# Fitting a nanobody to a VOC domain surface

A protein surface that mixes nonpolar patches, exposed backbone and charged side chains poses a chemical problem: a binder must displace water from it while finding partners for the polar groups it buries. Here such a surface belonged to a VOC domain-containing protein from Hyphomicrobiales, and the binder was a nanobody. All structures and outcomes below were computed rather than measured, so experiments might show different effects.

Target sequence: MKLRLELFVTDVQASIEFYRRVLNFQVIGQASADYTMLTNGEAAISVNKREALGHDHPLRATDGERLGLGVEIVLNVADIEGFYETIRTRGHPVSELVLQPWGLRDFRIIDPDGYYIRVTSRHRA

Starting nanobody: QLQLVESGGGLVQAGGSMRLSCAASRNIGLYYMGWHRQAPGKQRELVAKIVEDLTFYADSVKGRFTISRDNTKNTVYLQMNSLKVEDTAVYYCAAKELGGSREYWGQGTQVTVSS

Structure prediction before any mutation:
């Protein structure tokens, strides 16, 4: 079993640019203004146009509401220090890289729709 | 319909300090807030951005400028220290809503750094 997250977004192109240019994801297949799939290693995220959800759809957010409440997207990486130094130069707000009490280092970033992301070092296998 | 009003600009000597304020007409908790500047004859450039407690600074201002926000006052600040003549510009407050496509801009405040 593998996980894929489907994010409902206001502007698919803006989301594609964020995941590609800030977080080094690659588009899989053809990009579309309505739907695009992106990957980085085993991480799979698709972005889908939020307006495509019907008015009665359970995932239809209220206007002005922050998306993704109750969800934190956690991305683990092999070289957290190298990735952080690269990301922090890309013009997008980030937190400091912090050593956590559980022994891992992480930083936070927020995508264009407000989806909350934590990028973390890996546990040893 | 977000309105942004800058204040705090003026004339300052090189090496001095100045604090800019940007008052928003409503809650800014769901916005990327930022400062841009435009020097005469140059393109507008990003100076700093903030969303929640996450920040970004242009290389030319790192260590000298600090962006901050006070959500209870719907206000964003730019503290500018160790000012240089090259910092002379019109400074603009900007906002973009999370999950929105619309950008909002203030009218700008002039900062002039004299030697």
């Amino acid at each position: 079993m593998k996980l894929r997250l489907e994010l409902f977004v206001t502007d698919v192109q803006a989301s594609i640019e964020f995941y590609r240019r800030v977080l080094n994801f690659q588009v899989i297949g053809q990009a579309s203004a309505d739907y695009t799939m992106l990957t980085n290693g085993e991480a799979a995220i698709s972005v889908n146009k939020r307006e495509a959800l019907g008015h009665d759809h359970p995932l239809r957010a209220t206007d002005g509401e922050r998306l993704g409440l109750g969800v934190e997207i956690v991305l683990n990486v092999a070289d957290i220090e190298g990735f952080y130094e690269t990301i922090r130069t890309r013009g997008h707000p980030v937190s400091e890289l912090v050593l956590q009490p559980w022994g891992l280092r992480d930083f936070r970033i927020i995508d264009p729709d407000g989806y909350y992301i934590r990028v973390t070092s890996r546990h040893r296998a | 319909q977000l309105q942004l009003v800058e204040s705090g600009g003026g004339l300052v000597q090189a090496g001095g300090s100045m604090r800019l304020s940007c008052a928003a007409s409503r809650n800014i908790g769901l916005y990327y807030m930022g400062w841009h500047r435009q020097a005469p004859g140059k393109q507008r450039e990003l100076v700093a951005k903030i969303v929640e407690d996450l920040t970004f600074y242009a290389d030319s201002v790192k260590g000298r400028f600090t962006i901050s926000r006070d959500n209870t006052k719907n206000t964003v600040y730019l503290q500018m220290n160790s000012l240089k003549v090259e910092d002379t510009a019109v400074y603009y407050c900007a906002a973009k809503e999370l999950g929105g496509s619309r950008e909002y801009w203030g009218q700008g405040t002039q900062v002039t750094v004299s030697s």

Residues are numbered sequentially along each chain, not by an antibody scheme. Each variant was compared with the parent sequence, meaning the best design up to that point.

## 1. L98Y

Binder L98, in CDR3, rested against target G114. Swapping it for tyrosine was predicted to be neutral, and leucine stayed. The ring also reached target R66, I110 and D113, so wider contact did not guarantee a gain.

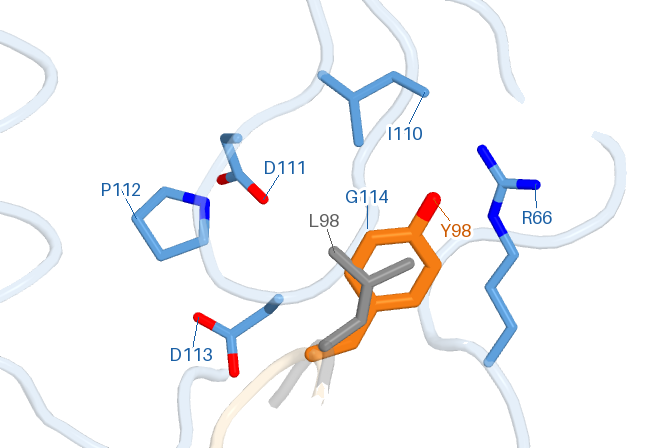
L98Y near target R66, I110, D113 and G114, with the old side chain gray, the new one orange and target residues blue. These views use one predicted model apiece and draw its polar contacts as dashes; only those that persist from model to model count as bonds in the text.

## 2. L54V and F56Q

In CDR2, L54 nestled among target P93, V94, S95, R108, I109 and I110, while F56 lay against target G91. With valine and glutamine there, predicted affinity was far lower. No reliable binding arrangement emerged, so contacts could not explain the result. Shortening the well-surrounded leucine, removing the aromatic ring, or both may have been costly.

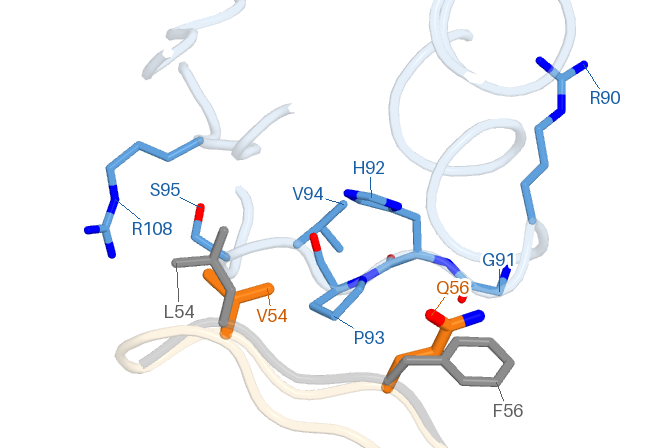
L54V and F56Q overlaid on the parent's pose, near target G91, P93, V94 and R108.

## 3. K49I and E52Q

K49 of CDR2 hydrogen-bonded to the target G91 backbone and touched P93. Binder E52 formed a salt bridge with target R66 and touched I110. Changing them to isoleucine and glutamine was disfavored by the calculation. I49 kept only the P93 contact, and Q52 replaced the salt bridge with a hydrogen bond. Despite some added packing elsewhere, binder D53 lost its salt bridge to target R108, and binder Y32 its hydrogen bond to target H92. These polar losses probably outweighed the packing.

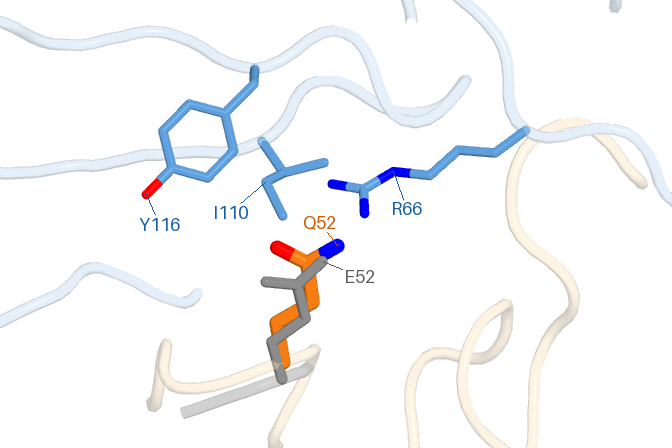
E52Q beside target R66, I110 and Y116.

## 4. L30F and Y32D

In CDR1, L30 touched target R66. Binder Y32 lay against target H92 and P93, hydrogen-bonding to H92 and the backbone of I110 and D111. Phenylalanine at 30 with aspartate at 32 was predicted to be strongly deleterious. The complex could not be modelled with confidence. Burying a carboxylate in place of a ring may have been expensive, although neither swap was tested alone.

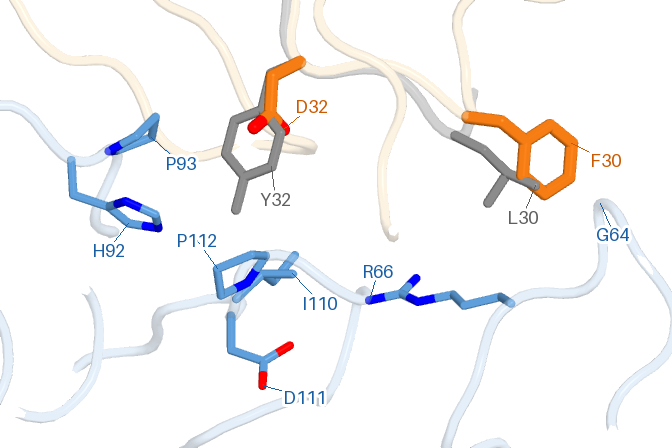
L30F and Y32D overlaid on the parent's pose, near target R66, H92, P93 and I110.

## 5. D53E and L54I

Binder D53 paired with target R108, next to L54 in its niche between target loop and strand. Swapping them for glutamate and isoleucine was strongly disfavored by the calculation, and the binding geometry was left uncertain. Charge and hydrophobicity were preserved, which suggests a problem of shape: glutamate is longer than aspartate, and isoleucine, like valine in variant 2, branches close to the backbone.

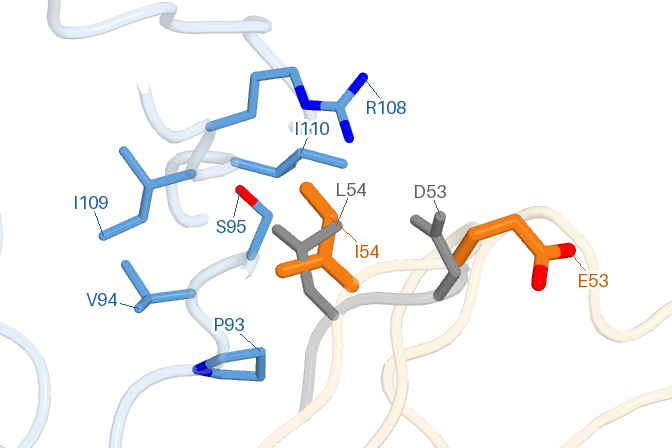
D53E and L54I with target P93, V94, S95, R108, I109 and I110.

## 6. L98F

Phenylalanine replaced binder L98, whose only partner was target G114. Predicted affinity was about the same, and the parent sequence was retained. Like tyrosine, the ring added contacts with target R66, I110 and D113, so the tyrosine hydroxyl seemed to matter little.

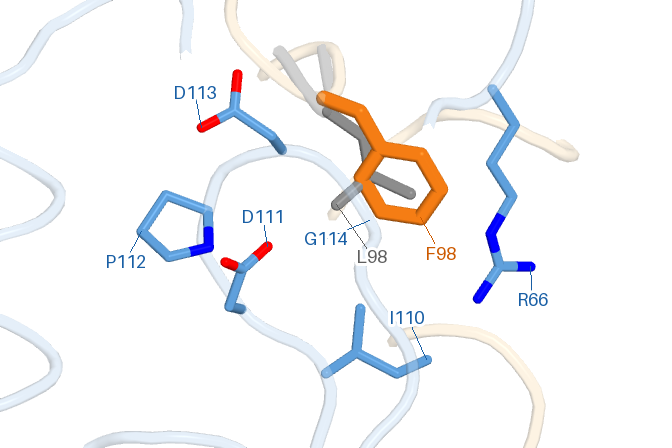
L98F beside target R66, I110, D113 and G114.

## 7. E52R and L98F

Binder E52, the salt-bridge partner of target R66, became arginine, while L98, next to target G114, became phenylalanine. The combination was predicted to be deleterious. R52 put positive charge beside target R66, and binder D53 lost its bridge to target R108. F98 touched target I110, D113 and G114. Because L98F alone had been neutral, charge repulsion at position 52 was the likely cause.

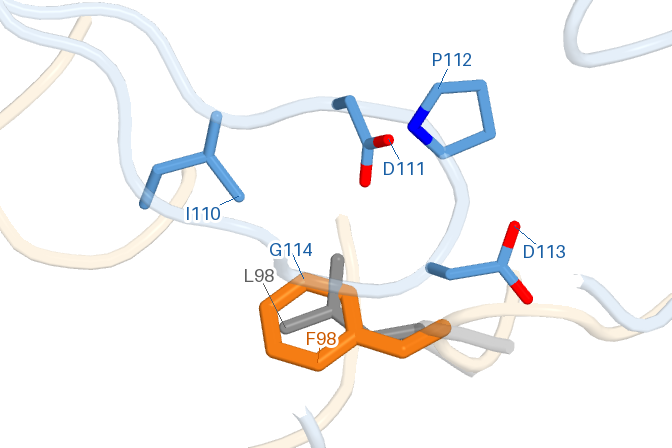
L98F with target I110, D113 and G114.

## 8. F56Y and L98F

Binder F56 and L98, which contacted target G91 and G114 respectively, became tyrosine and phenylalanine. The calculation had no clear preference, and neither swap was kept. Y56 still lay against G91, and F98 repeated its contacts from variant 6. The extra hydroxyl at 56 appeared to be tolerated without finding a partner.

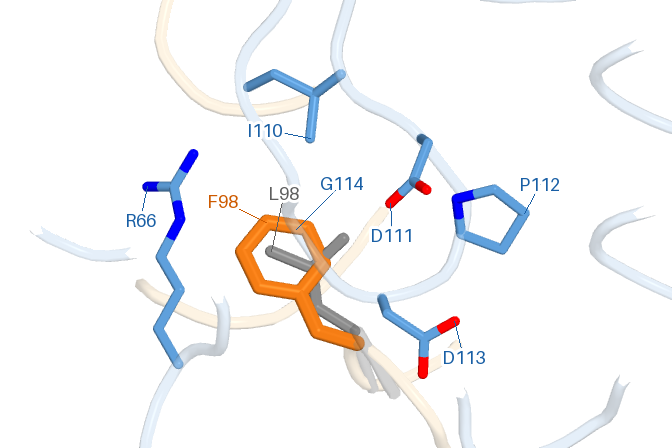
L98F near target R66, I110, D113 and G114.

## 9. S101R

S101, in CDR3, had no lasting contact with the target. With arginine there, predicted affinity was higher, and this variant became the parent sequence. R101 lay against target T10, hydrogen-bonded to its backbone and formed a salt bridge with target E51. The long, charged side chain probably reached partners too distant for serine.

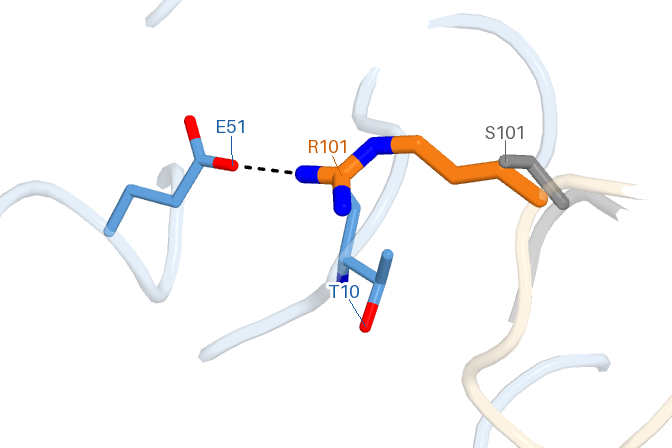
S101R with target T10 and E51.

## 10. V51A and F56Y

In this parent's CDR2, V51 touched target P93, and F56 touched target T89 and G91. Introducing alanine and tyrosine lowered predicted affinity. A51 only grazed P93, and Y56 kept only G91. Binder L98 also lost target G114, and binder R101 its bridge to target E51. Since tyrosine had been tolerated in variant 8, the smaller side chain at binder position 51 was the likelier cause.

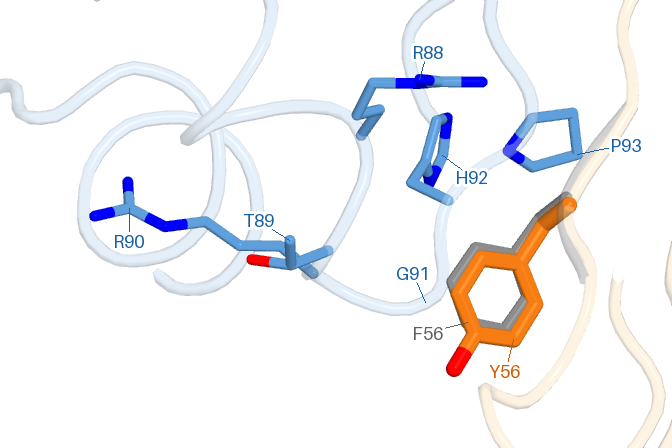
F56Y near target T89, G91 and P93.

## 11. L30N and L54M

Binder L30, against target R66, became asparagine, and L54, between target segments 93–95 and 108–110, became methionine. The pair was favored by the calculation, and both swaps were carried forward. N30 still touched R66, M54 added target Y116 to leucine's contacts, and binder L98 gained target I110. Methionine's reach or a more polar neighbor for R66 could have helped, but this variant did not separate them.

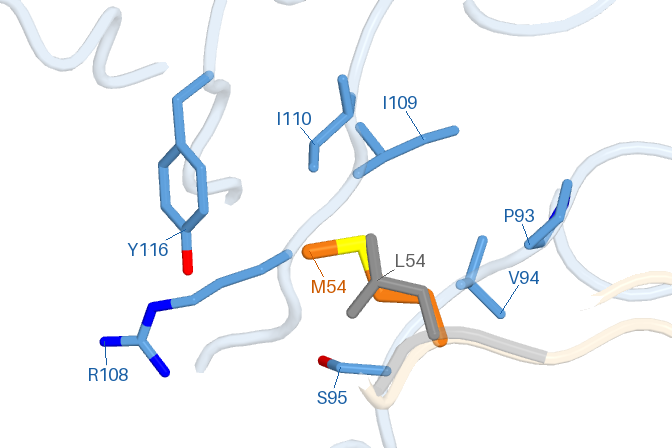
L54M among target P93, V94, R108, I110 and Y116.

## 12. L98N

Binder L98 now touched target R66, I110 and G114. Its swap to asparagine was predicted to be deleterious. Only the G114 contact survived, suggesting that a small amide could not cover this patch as leucine or an aromatic ring could.

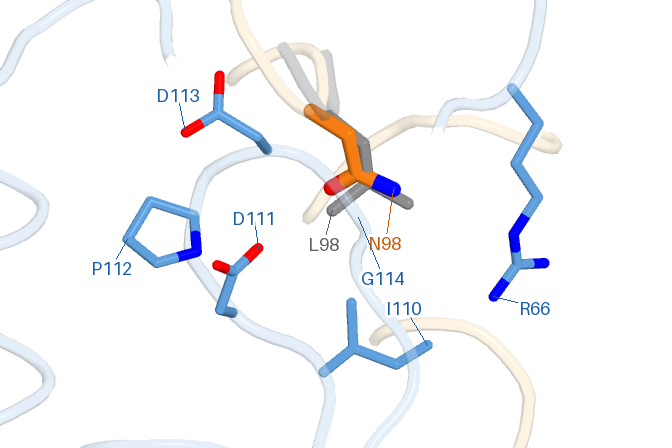
L98N near target R66, I110 and G114.

## 13. M54L and F56Y

Binder M54, whose contacts extended to target Y116, returned to leucine, while F56, against target T89 and G91, became tyrosine. Predicted affinity was essentially unchanged, and the parent sequence stood. The Y116 and T89 contacts disappeared, while binder V51 gained target I110. The losses were presumably minor or compensated.

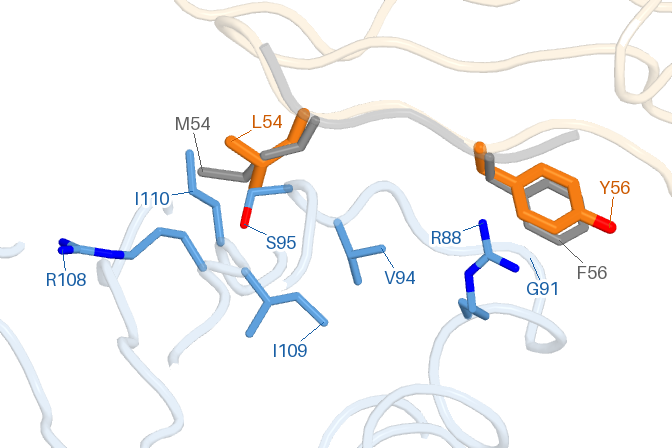
M54L and F56Y with target G91, V94, R108 and I110.

## 14. Y32F and L98W

In this parent, binder Y32 no longer made a consistent target contact, while L98 touched target R66, I110 and G114. Phenylalanine at 32 with tryptophan at 98 was predicted to be beneficial, and both entered the parent sequence. F32 settled against target H92, P93 and I110. W98 kept leucine's partners, added target D113 and hydrogen-bonded to the target G64 backbone, as binder N30 now did too. Better nonpolar packing at 32 and the broad, hydrogen-bonding indole at 98 may each have contributed.

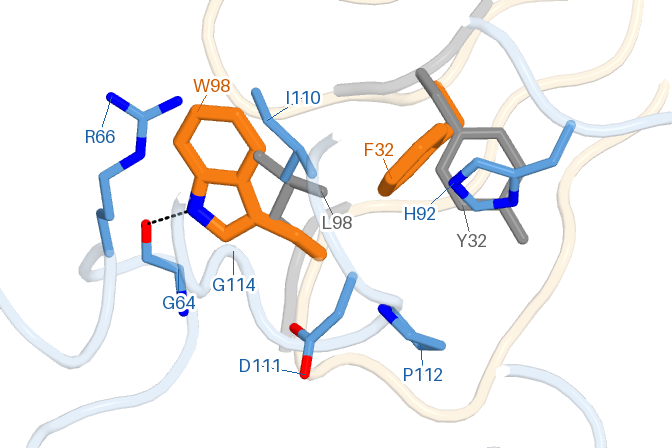
Y32F and L98W with target G64, R66, H92, I110 and G114.

## 15. M54L

Binder M54, still spanning its niche out to target Y116, was changed to leucine alone. The swap was predicted to be neutral, so methionine remained. Leucine kept every contact except Y116, which therefore seemed dispensable. This indirectly suggested that L30N had mattered more in variant 11.

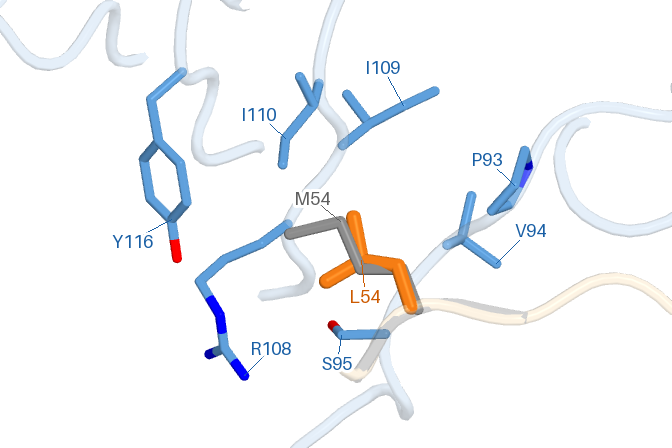
M54L among target P93, V94, R108, I110 and Y116.

## 16. F32Y and G100E

Binder F32, against target H92, P93 and I110, became tyrosine, and G100 of CDR3, which only brushed target T10, became glutamate. The calculation disfavored this variant. Y32 hydrogen-bonded to the backbone of target I110 and D111 but lost the I110 packing, and binder N30 lost its bond to target G64. E100 gained no partner. Either burying the hydroxyl or giving up glycine's flexibility could have been responsible.

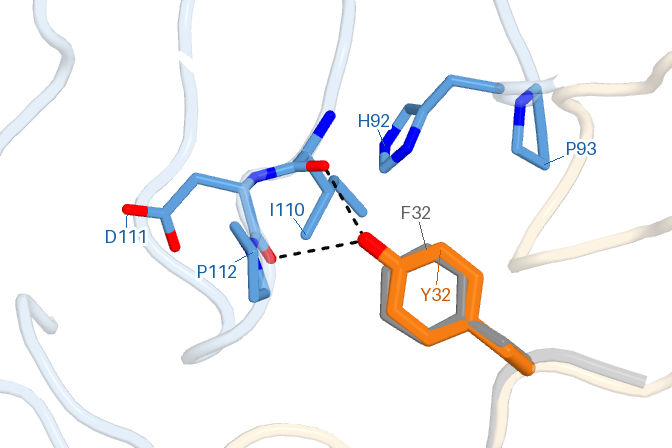
F32Y near target H92, P93, I110 and D111.

## What this target wants from a binder

The best design was variant 14, which carried L30N, Y32F, L54M, L98W and S101R. Its interface was modelled with confidence, and its predicted affinity was far higher than that of the starting nanobody.

Final sequence: QLQLVESGGGLVQAGGSMRLSCAASRNIGNYFMGWHRQAPGKQRELVAKIVEDMTFYADSVKGRFTISRDNTKNTVYLQMNSLKVEDTAVYYCAAKEWGGRREYWGQGTQVTVSS

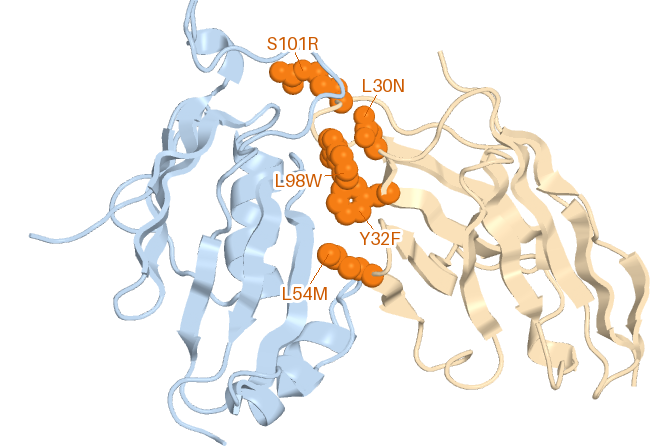
The final complex, with the target pale blue, the binder pale orange and side chains that differ from the start as orange spheres.

The predictions favored a nonpolar center over target P93 and I110, built from binder F32, V51 and either methionine or leucine at 54. Beside it, they accepted phenylalanine or tyrosine at 56 against target G91. Binder position 98 did best with a large hydrophobic side chain, particularly tryptophan in combination with F32.

Around that center, they favored complementary charges: binder E52 with target R66, binder D53 with target R108, and binder R101 with target E51. Exposed target backbone offered further anchors, at G64 for binder N30 and W98, at V94 for binder T55, and at T10 and P112 for binder G99.

The calculation argued against positive charge at binder position 52, a small polar residue at 98 and probably a smaller side chain at 51. Its largest penalties fell on variants carrying aspartate at 32 or a β-branched residue at 54, although each of those came with a second swap.